# Shaping an antibody interface against a DUF551 protein

The starting design is an antibody Fv, made of paired heavy-chain and light-chain variable domains, and the model finds no reliable way to seat it on its target, a DUF551 domain-containing protein from Mesorhizobium.

Target sequence: MWNPIASAPFGPSLQLAVFDQDGVHVLVFPCRKESMGWKNAATGARVEVHPTHWRPWDPEKGDWDPVRNSH

Starting design: VH: EVQLVQSGAEVKKPGSSVKVSCKASGGTFRKYLVSWVRQAPGQGLEWMGGIILMASQTNYAQKFQGRVTITADESTSTAYMELSSLRSEDTAVYYCARESLSLDYSGISWGQGTLVTVSS VL: NFMLTQPHSVSESPGKTVTISCTRSSGSIGRYGVYWYQQRPGSAPTTVIYRDDERPSGVPDRFSGSIDSSSNSASLTISGLKTEDEADYYCQSRDISFISMVFGGGTKLTVL

Predicted complex (target, then binder):
């Protein structure tokens, strides 16, 4: 289930997505909320993205593939 | 349906650099993972690095760290790979590959390859 | 860091079925996605399976992919073998970054 980006918490690793008229576009790496944007939680690099939605990152379940986890 | 068209073959001297381009059609280029993969004569596929344009994220294989630079230009739908300090063992066919980040996932497309020959 | 191990070669007769294995040395194979590529001599690779078991448009349904979690392996199965299936086949998966590609060593398929 995708949550609006305004509700994104600091602390945990998140999967980010951009919803637009072309569909749902997911980042395939975990991100963490920073005071001034986002960082890649796996590498620490700054992420220049304008996400619209988020959900918890769960590397044990392969959450980056929403089609397989649509239930 | 998506075509990736790469720049032409190159012959380079040791110690020089090469920059290979990969132009894409179809959809927006911004929402793709673009990878560079090479294949030396008679050898298997070897990943060099990749870029996710919409997140400005670039990763390089450890073997090429410091010698490879991967960039892209959204406005022209073109990705680039530059390899510096060329050696004879860098002789290979260089491929780009493009994977959609969309939930309407359409698989991975490959460019035709660019032969780079490094000769002394 | 991990490796994908494939048999060096497999062979089978036209009309029969062949399975090419791809074993991941560490990390769960089902978590990162498995891709399969066909490469004929002198040609660029083409994708025959993506995301474990999906076929791109134009790939015949006699190509199928599967995952076996108990052996930590993926398989490419080709039924109704044709002489045009003779090629090198590579499996590929990703590491924790989800950007890096790791390729198996490749399998030469001979159709006799």
């Amino acid at each position: 289930m995708w949550n609006p980006i305004a509700s994104a918490p600091f602390g945990p690793s998140l999967q980010l997505a951009v919803f637009d008229q072309d569909g749902v576009h997911v980042l395939v790496f975990p991100c963490r909320k920073e005071s001034m944007g986002w960082k890649n939680a796996a590498t620490g690099a700054r992420v220049e993205v304008h996400p619209t939605h988020w959900r918890p990152w769960d590397p044990e379940k392969g959450d980056w593939d929403p089609v397989r986890n649509s239930h | 349906e998506v075509q990736l068209v790469q720049s032409g073959a190159e012959v380079k001297k040791p110690g020089s650099s090469v920059k290979v381009s990969c132009k894409a059609s179809g959809g927006t280029f911004r929402k793709y993972l673009v990878s560079w993969v090479r294949q030396a004569p008679g050898q298997g596929l070897e990943w060099m690095g990749g870029i996710i344009l919409m997140a400005s994220q670039t990763n390089y294989a450890q073997k090429f760290q410091g010698r490879v630079t991967i960039t892209a230009d959204e406005s022209t739908s073109t990705a680039y790979m530059e390899l510096s300090s060329l050696r004879s063992e860098d002789t290979a066919v260089y491929y780009c590959a493009r994977e959609s980040l969309s939930l309407d996932y359409s698989g991975i497309s490959w460019g035709q390859g660019t032969l780079v020959t490094v000769s002394s | 860091n991990f490796m994908l191990t494939q048999p060096h070669s497999v062979s089978e007769s036209p009309g029969k079925t062949v399975t090419i294995s791809c074993t991941r040395s560490s990390g769960s194979i089902g978590r990162y996605g498995v891709y399969w590529y066909q490469q004929r001599p002198g040609s660029a690779p083409t994708t025959v399976i993506y995301r474990d078991d999906e076929r791109p448009s134009g790939v015949p349904d006699r190509f199928s992919g599967s995952i076996d979690s108990s052996s930590n392996s993926a398989s490419l199965t080709i039924s109704g073998l044709k002489t045009e299936d003779e090629a090198d086949y590579y499996c590929q998966s990703r590491d924790i970054s989800f950007i890096s590609m790791v390729f198996g060593g490749g399998t030469k398929l001979t159709v006799l």

All structures and outcomes here come from computation rather than measurement. Each mutant is built on the best design so far, called the template, and compared with it. Numbering runs sequentially along each chain and follows no antibody scheme.

## Mutant 1

We begin with heavy-chain L101→K in CDR-H3 and light-chain D52→R in CDR-L2, neither with assignable contacts. The predicted interface is plausibly about as stable as before. Added positive charge leaves the placement uncertain, and the starting design remains the template.

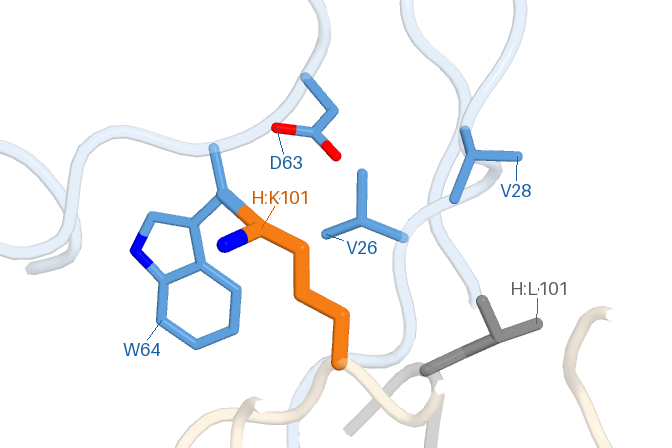
Heavy-chain L101→K near target V26, V28, D63 and W64, with the old side chain gray, the new one orange and the target residues blue. These views use one predicted model apiece and draw its polar contacts as dashes; the text follows the consensus of the predictions, so the two can differ.

## Mutant 2

Heavy-chain I52→V shortens a CDR-H2 side chain, and light-chain R51→M removes a CDR-L2 charge. Their original partners are unknown. For this pair, the model expects binding to hold roughly level. No dependable pose emerges, and neither substitution is kept.

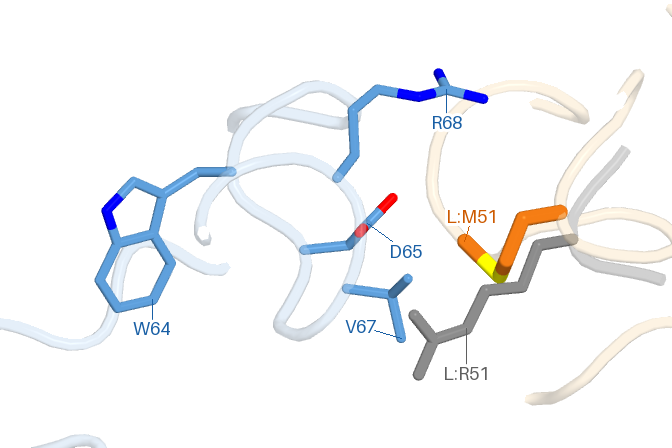
Light-chain R51→M with target W64, D65, V67 and R68.

## Mutant 3

Light-chain Y32→H and Y35→K replace CDR-L1 tyrosines whose contacts are likewise undefined. Predicted affinity stays near the template's baseline. The antibody still has no settled position to interpret, so the template stands.

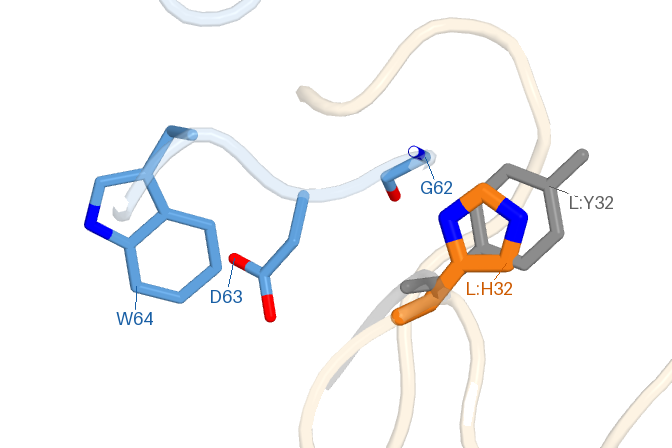
Light-chain Y32→H with target G62, D63 and W64.

## Mutant 4

Heavy-chain K31→Y exchanges a flexible, charged CDR-H1 residue, with no established partner, for an aromatic one. Following this substitution, the modelled complex is far more stable, and the mutant becomes the template.

The antibody now has a defined pose. The tyrosine hydrogen-bonds to target D20 and lies against both D20 and H25. As the only substitution, it earns the credit, probably because a rigid ring tipped with a hydroxyl can serve the histidine and the carboxylate at once.

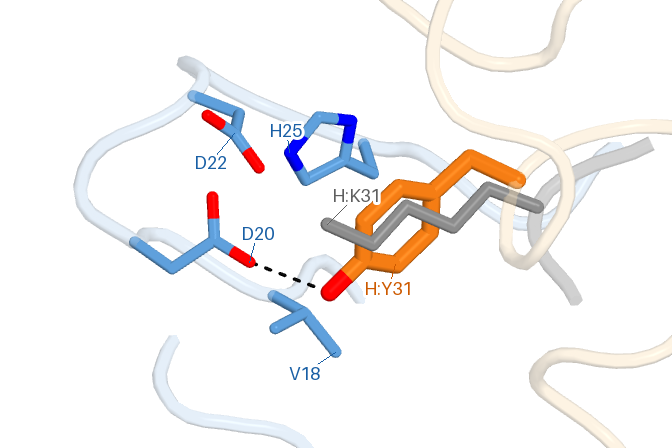
Heavy-chain K31→Y with target V18, D20, D22 and H25.

## Mutant 5

Heavy-chain L103→I and Y105→D both fall in CDR-H3. The leucine shares a backbone hydrogen bond with target V24 and contacts V24, V26, P66 and V67, while the tyrosine only grazes V67. Predicted binding is better than the template's, and both substitutions carry forward.

Isoleucine keeps the backbone bond and the valine contacts, though not P66, and the aspartate has no steady partner. A β-branched residue may suit this strand-like pairing, or shedding a little-used ring may help; the effects cannot be separated.

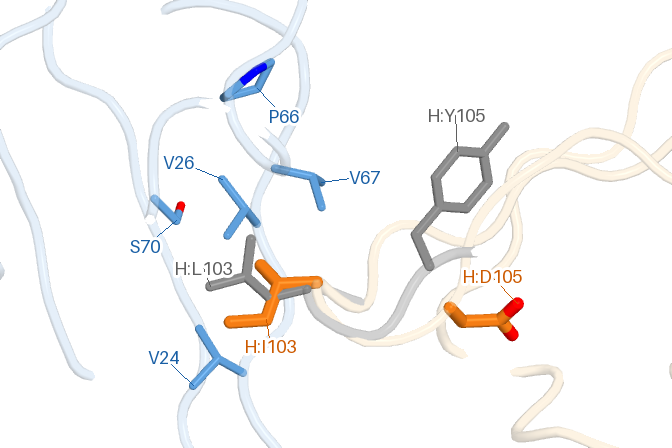
Heavy-chain L103→I and Y105→D with target V24, V26, P66, V67 and S70.

## Mutant 6

Heavy-chain F29→L (CDR-H1) and T58→I (CDR-H2) join light-chain Y32→F (CDR-L1) and M101→A (CDR-L3). Only the tyrosine reaches the target, brushing W64. The computed interface is plausibly more stable, and all four enter the template.

None of the new residues holds a lasting contact. Elsewhere, heavy-chain Y31 regains packing against target D20, and light-chain F98 loses it against target W64. These shifts do not clearly explain the gain.

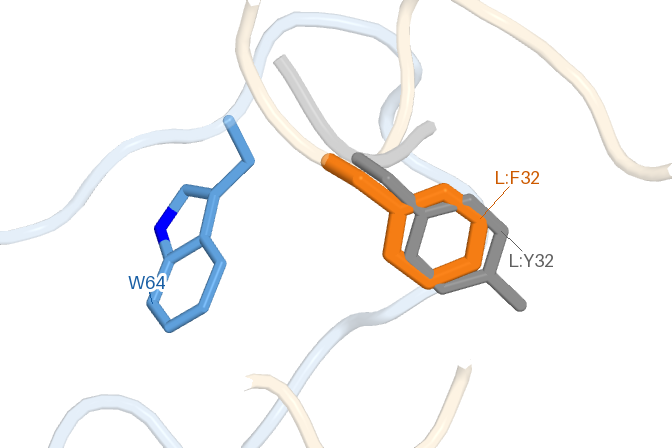
Light-chain Y32→F with target W64.

## Mutant 7

This mutant combines heavy-chain Y31→H, S102→E and I103→V with light-chain D53→G. In the template, the tyrosine engages target D20 and H25, and the serine hydrogen-bonds to H25. The isoleucine pairs with the target backbone at V24 and touches V24, V26 and S70, while the aspartate forms a salt bridge with target R68.

The model expects binding to fall sharply, so the template stays. The pose is no longer reliable. Disturbing several polar contacts together is a plausible cause, but no single substitution can be blamed.

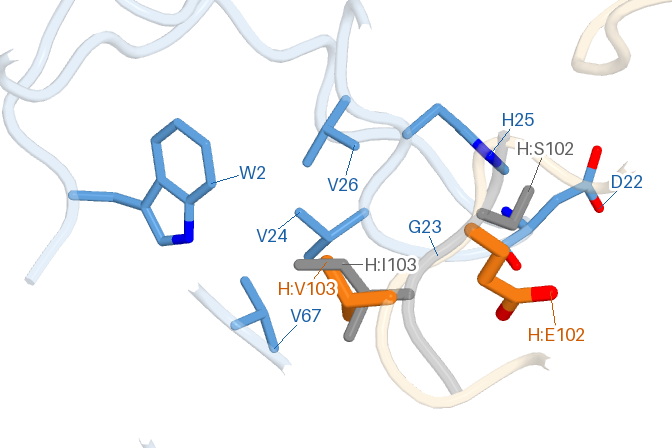
Heavy-chain I103→V and S102→E with target D22, V24, H25, V26 and V67.

## Mutant 8

Heavy-chain S100→E and S106→Q enlarge two CDR-H3 serines. The first skims target V67, and the second has no regular partner. Against the template, the pair greatly lowers predicted affinity and is dropped.

Glutamate finds no steady contact, and glutamine scarcely reaches target W64. Light-chain R51 gains packing on that tryptophan, but heavy-chain S102 loses its hydrogen bond to target H25. The longer side chains may distort the loop.

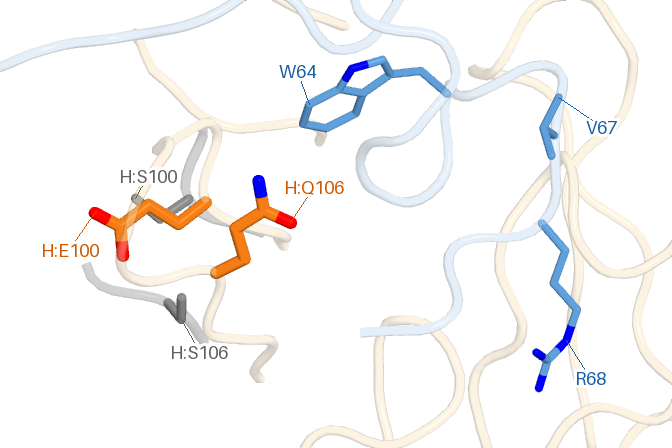
Heavy-chain S106→Q and S100→E with target W64, V67 and R68.

## Mutant 9

Heavy-chain I103→W comes with light-chain D52→Q. The isoleucine lies against target V24, V26 and S70, whereas the aspartate has no persistent contact. Following these substitutions, the complex is predicted to be much less stable, and neither is retained.

Tryptophan preserves the backbone bond to target V24 and touches W2, V24 and V67, but not V26 or S70. Glutamine just reaches target R68, and heavy-chain Y31 loses its packing against target D20. The bulky indole may shift how the antibody sits.

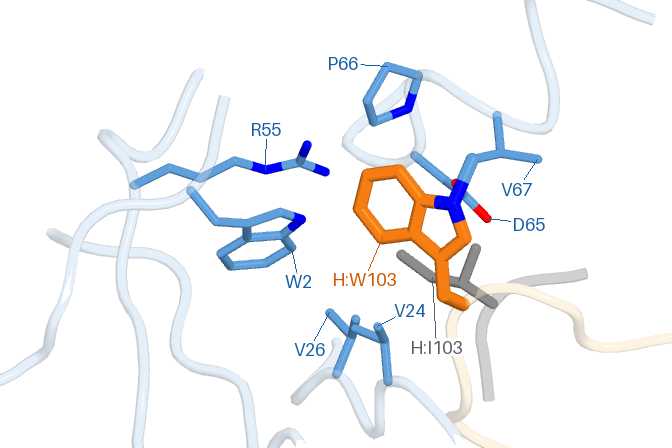
Heavy-chain I103→W with target W2, V24, V26 and V67.

## Mutant 10

Heavy-chain Y31→I and S106→R replace the tyrosine at target D20 and H25 and an unengaged serine. Computed binding is far worse than that of the template, which stays.

The new isoleucine touches H25 but has no hydroxyl for D20. Arginine forms a salt bridge with target D65 and rests on V67. Light-chain R31 and R51 gain contacts with target W64, while heavy-chain I103 trades target V26 for P66. Losing the tyrosine's hydrogen bond may outweigh these additions.

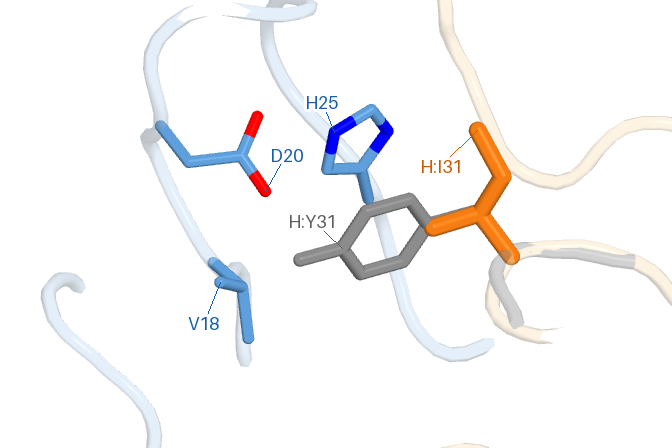
Heavy-chain Y31→I with target V18, D20 and H25.

## Mutant 11

Heavy-chain L101→A is paired with light-chain D53→W. The leucine makes a backbone hydrogen bond with target V26 and covers V28; the aspartate pairs with target R68. The modelled interface is plausibly far less stable, and the mutant is set aside.

Alanine touches V26 but loses both the backbone bond and V28, and tryptophan replaces the salt bridge with packing. Heavy-chain Y31, M54 and A55 also lose contacts, although A55 gains one with target F29. Weaker backbone pairing and the missing charge could both contribute.

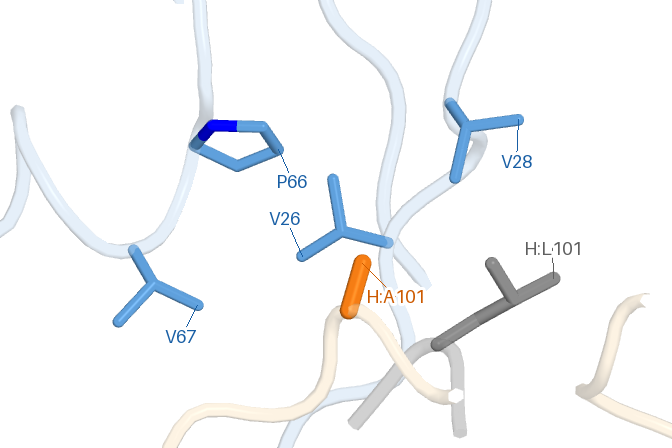
Heavy-chain L101→A with target V26, V28, P66 and V67.

## Mutant 12

Heavy-chain Y31→K and I103→L restore two starting residues, replacing the tyrosine at target D20 and H25 and the isoleucine at target V24, V26 and S70. The model expects binding to fall steeply, and the template is unchanged.

Lysine forms salt bridges with D20 and D22 and touches H25. Leucine keeps the backbone bond to V24 but misses S70, and heavy-chain S102 loses its hydrogen bond to target H25. Read alongside mutant 4, this suggests that charge pairing is a poor replacement for the tyrosine, though the leucine may share responsibility.

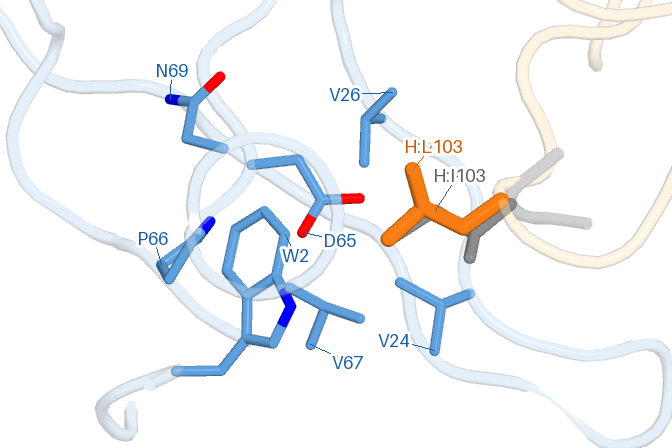
Heavy-chain I103→L with target V24, V26, P66 and V67.

## Mutant 13

Heavy-chain D104→Y in CDR-H3 accompanies light-chain S97→E in CDR-L3. The aspartate lightly touches target V67 and N69, and the serine skirts target F29, A42 and T43. With the template as baseline, expected affinity is much lower, so both are discarded.

Tyrosine finds no steady partner, glutamate settles against target T43, and light-chain R51 picks up target W64. The contacts leave this large loss unexplained.

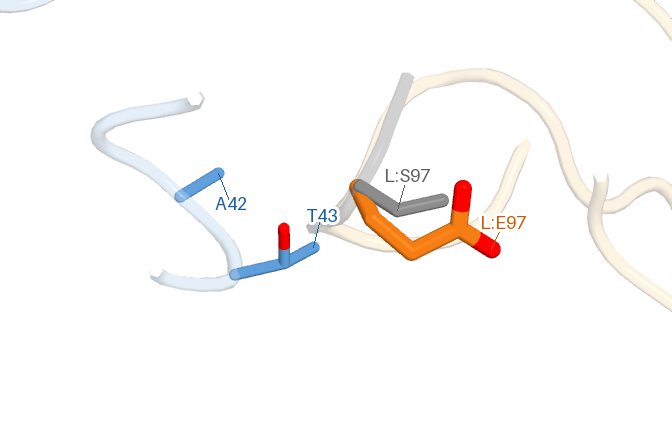
Light-chain S97→E with target A42 and T43.

## Mutant 14

Heavy-chain M54→F and D104→P alter CDR-H2 and CDR-H3. The methionine lies along target H25, V26 and L27, and the aspartate grazes V67 and N69. Following the pair, the predicted complex is more stable, and this becomes the template.

Phenylalanine covers target V18, H25 and L27, while proline brushes D22 and G23. New hydrogen bonds link heavy-chain Q57 to target N40 and light-chain R31 to target W64. Heavy-chain I103 shifts its packing from target V24 and V26 to P66, and heavy-chain Y31 stops packing against target D20 but keeps its hydrogen bond. The ring may fit this largely nonpolar patch better, and proline may stiffen the loop; neither effect is isolated.

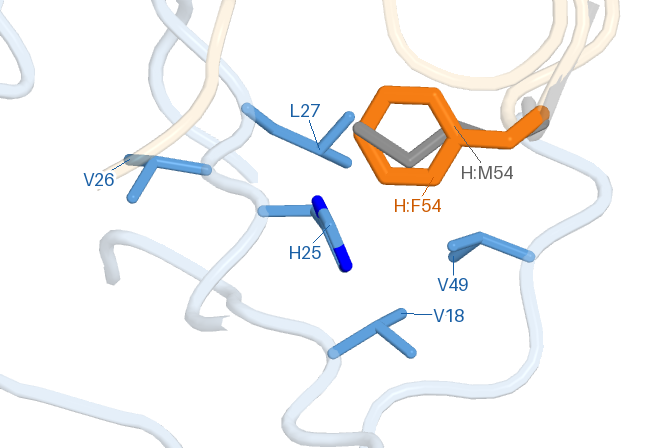
Heavy-chain M54→F with target V18, H25, V26, L27 and V49.

## Mutant 15

Next come heavy-chain Q57→M and L101→F. The CDR-H2 glutamine rests on target F29 and hydrogen-bonds to N40 and the R46 backbone; the leucine engages target V26 and V28. Modelled binding is worse than the template's, and neither substitution is adopted.

Methionine contacts target F29, A45 and V47 without those hydrogen bonds. Phenylalanine keeps the leucine's contacts and adds target P66, which light-chain R51 loses amid other packing shifts. Extra nonpolar contact apparently fails to repay the lost polar bonds.

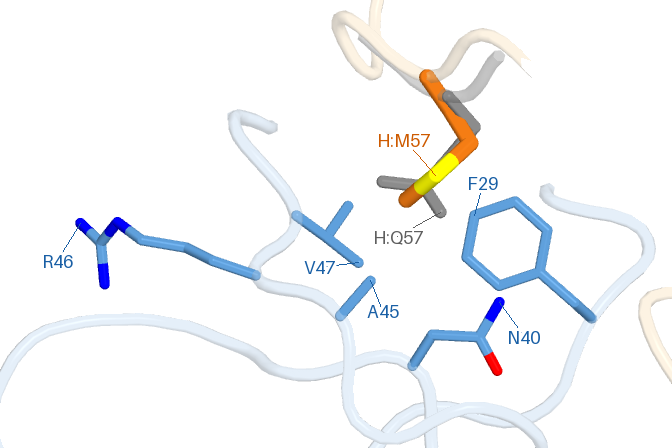
Heavy-chain Q57→M with target F29, N40, A45, R46 and V47.

## Mutant 16

Heavy-chain I103→M joins light-chain R31→M, R51→F and S97→Y. The isoleucine bonds to the target V24 backbone and touches P66, V67 and S70. Light-chain R31 makes a backbone hydrogen bond with target W64, light-chain R51 lies along target W64 to P66 with a salt bridge to D65, and the serine is peripheral.

The predicted interface is plausibly much less stable, so the template stands. No trustworthy pose remains, perhaps because the grip on the target's C-terminal loop is disturbed in several places.

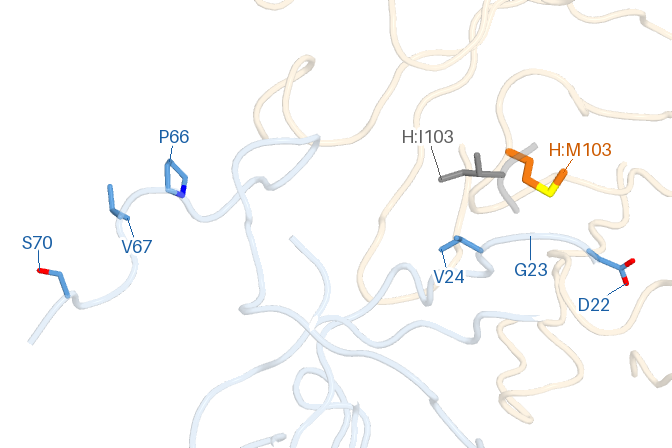
Heavy-chain I103→M with target V24, P66, V67 and S70.

## Mutant 17

Heavy-chain I58→A and light-chain R94→L change CDR-H2 and CDR-L3 residues with no sustained target contact. The model expects binding to fall, and both are left out.

The replacements also stay off the target. However, light-chain F98 loses target P30 and W57, and light-chain R51 loses target P66, even as heavy-chain Y31 and F54 gain packing. The original residues may support the binding loops indirectly.

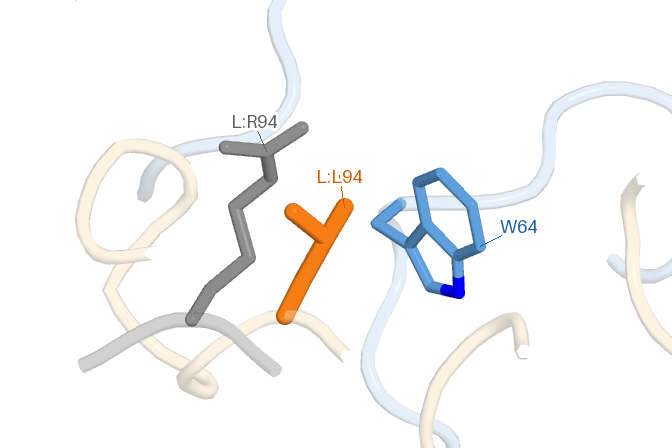
Light-chain R94→L with target W64.

## What this target wants from a binder

The best design overall is mutant 14, which has a confidently modelled interface and is predicted to bind far better than the start. It carries heavy-chain F29→L, K31→Y, M54→F, T58→I, L103→I, D104→P and Y105→D, plus light-chain Y32→F and M101→A.

Final design: VH: EVQLVQSGAEVKKPGSSVKVSCKASGGTLRYYLVSWVRQAPGQGLEWMGGIILFASQINYAQKFQGRVTITADESTSTAYMELSSLRSEDTAVYYCARESLSIPDSGISWGQGTLVTVSS VL: NFMLTQPHSVSESPGKTVTISCTRSSGSIGRFGVYWYQQRPGSAPTTVIYRDDERPSGVPDRFSGSIDSSSNSASLTISGLKTEDEADYYCQSRDISFISAVFGGGTKLTVL

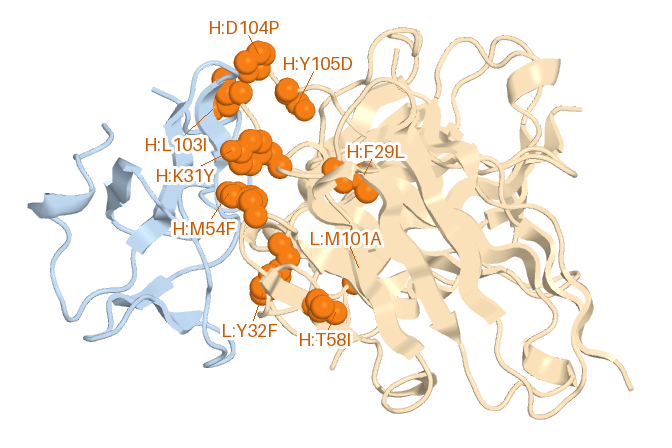
The whole final complex, with the target pale blue, the binder pale orange and side chains that differ from the start as orange spheres.

The predictions favor a CDR-H3 that pairs backbone to backbone with the target strand at V24 and V26. In the heavy chain, medium-sized aliphatic residues, L101 and I103, flank a small polar S102 that hydrogen-bonds to target H25. The clearest single preference is tyrosine at heavy-chain 31, facing target D20 and H25. In CDR-H2, the favored design puts an aromatic ring at heavy-chain 54 over target V18 and L27, bonds the backbone of heavy-chain A55 to target E48, and keeps the amide of heavy-chain Q57 for target N40 and R46.

On the other side, the predictions favor keeping the positive charge of light-chain R51 beside target D65, and the ring of light-chain F98 among target F29, P30, W57 and W64.

They disfavor combinations that replace heavy-chain Y31, enlarge the CDR-H3 serines, greatly resize heavy-chain 101 or 103, or trade polar partners for hydrophobic bulk. Since most substitutions are tested in groups, these warnings apply most firmly to the combinations tried.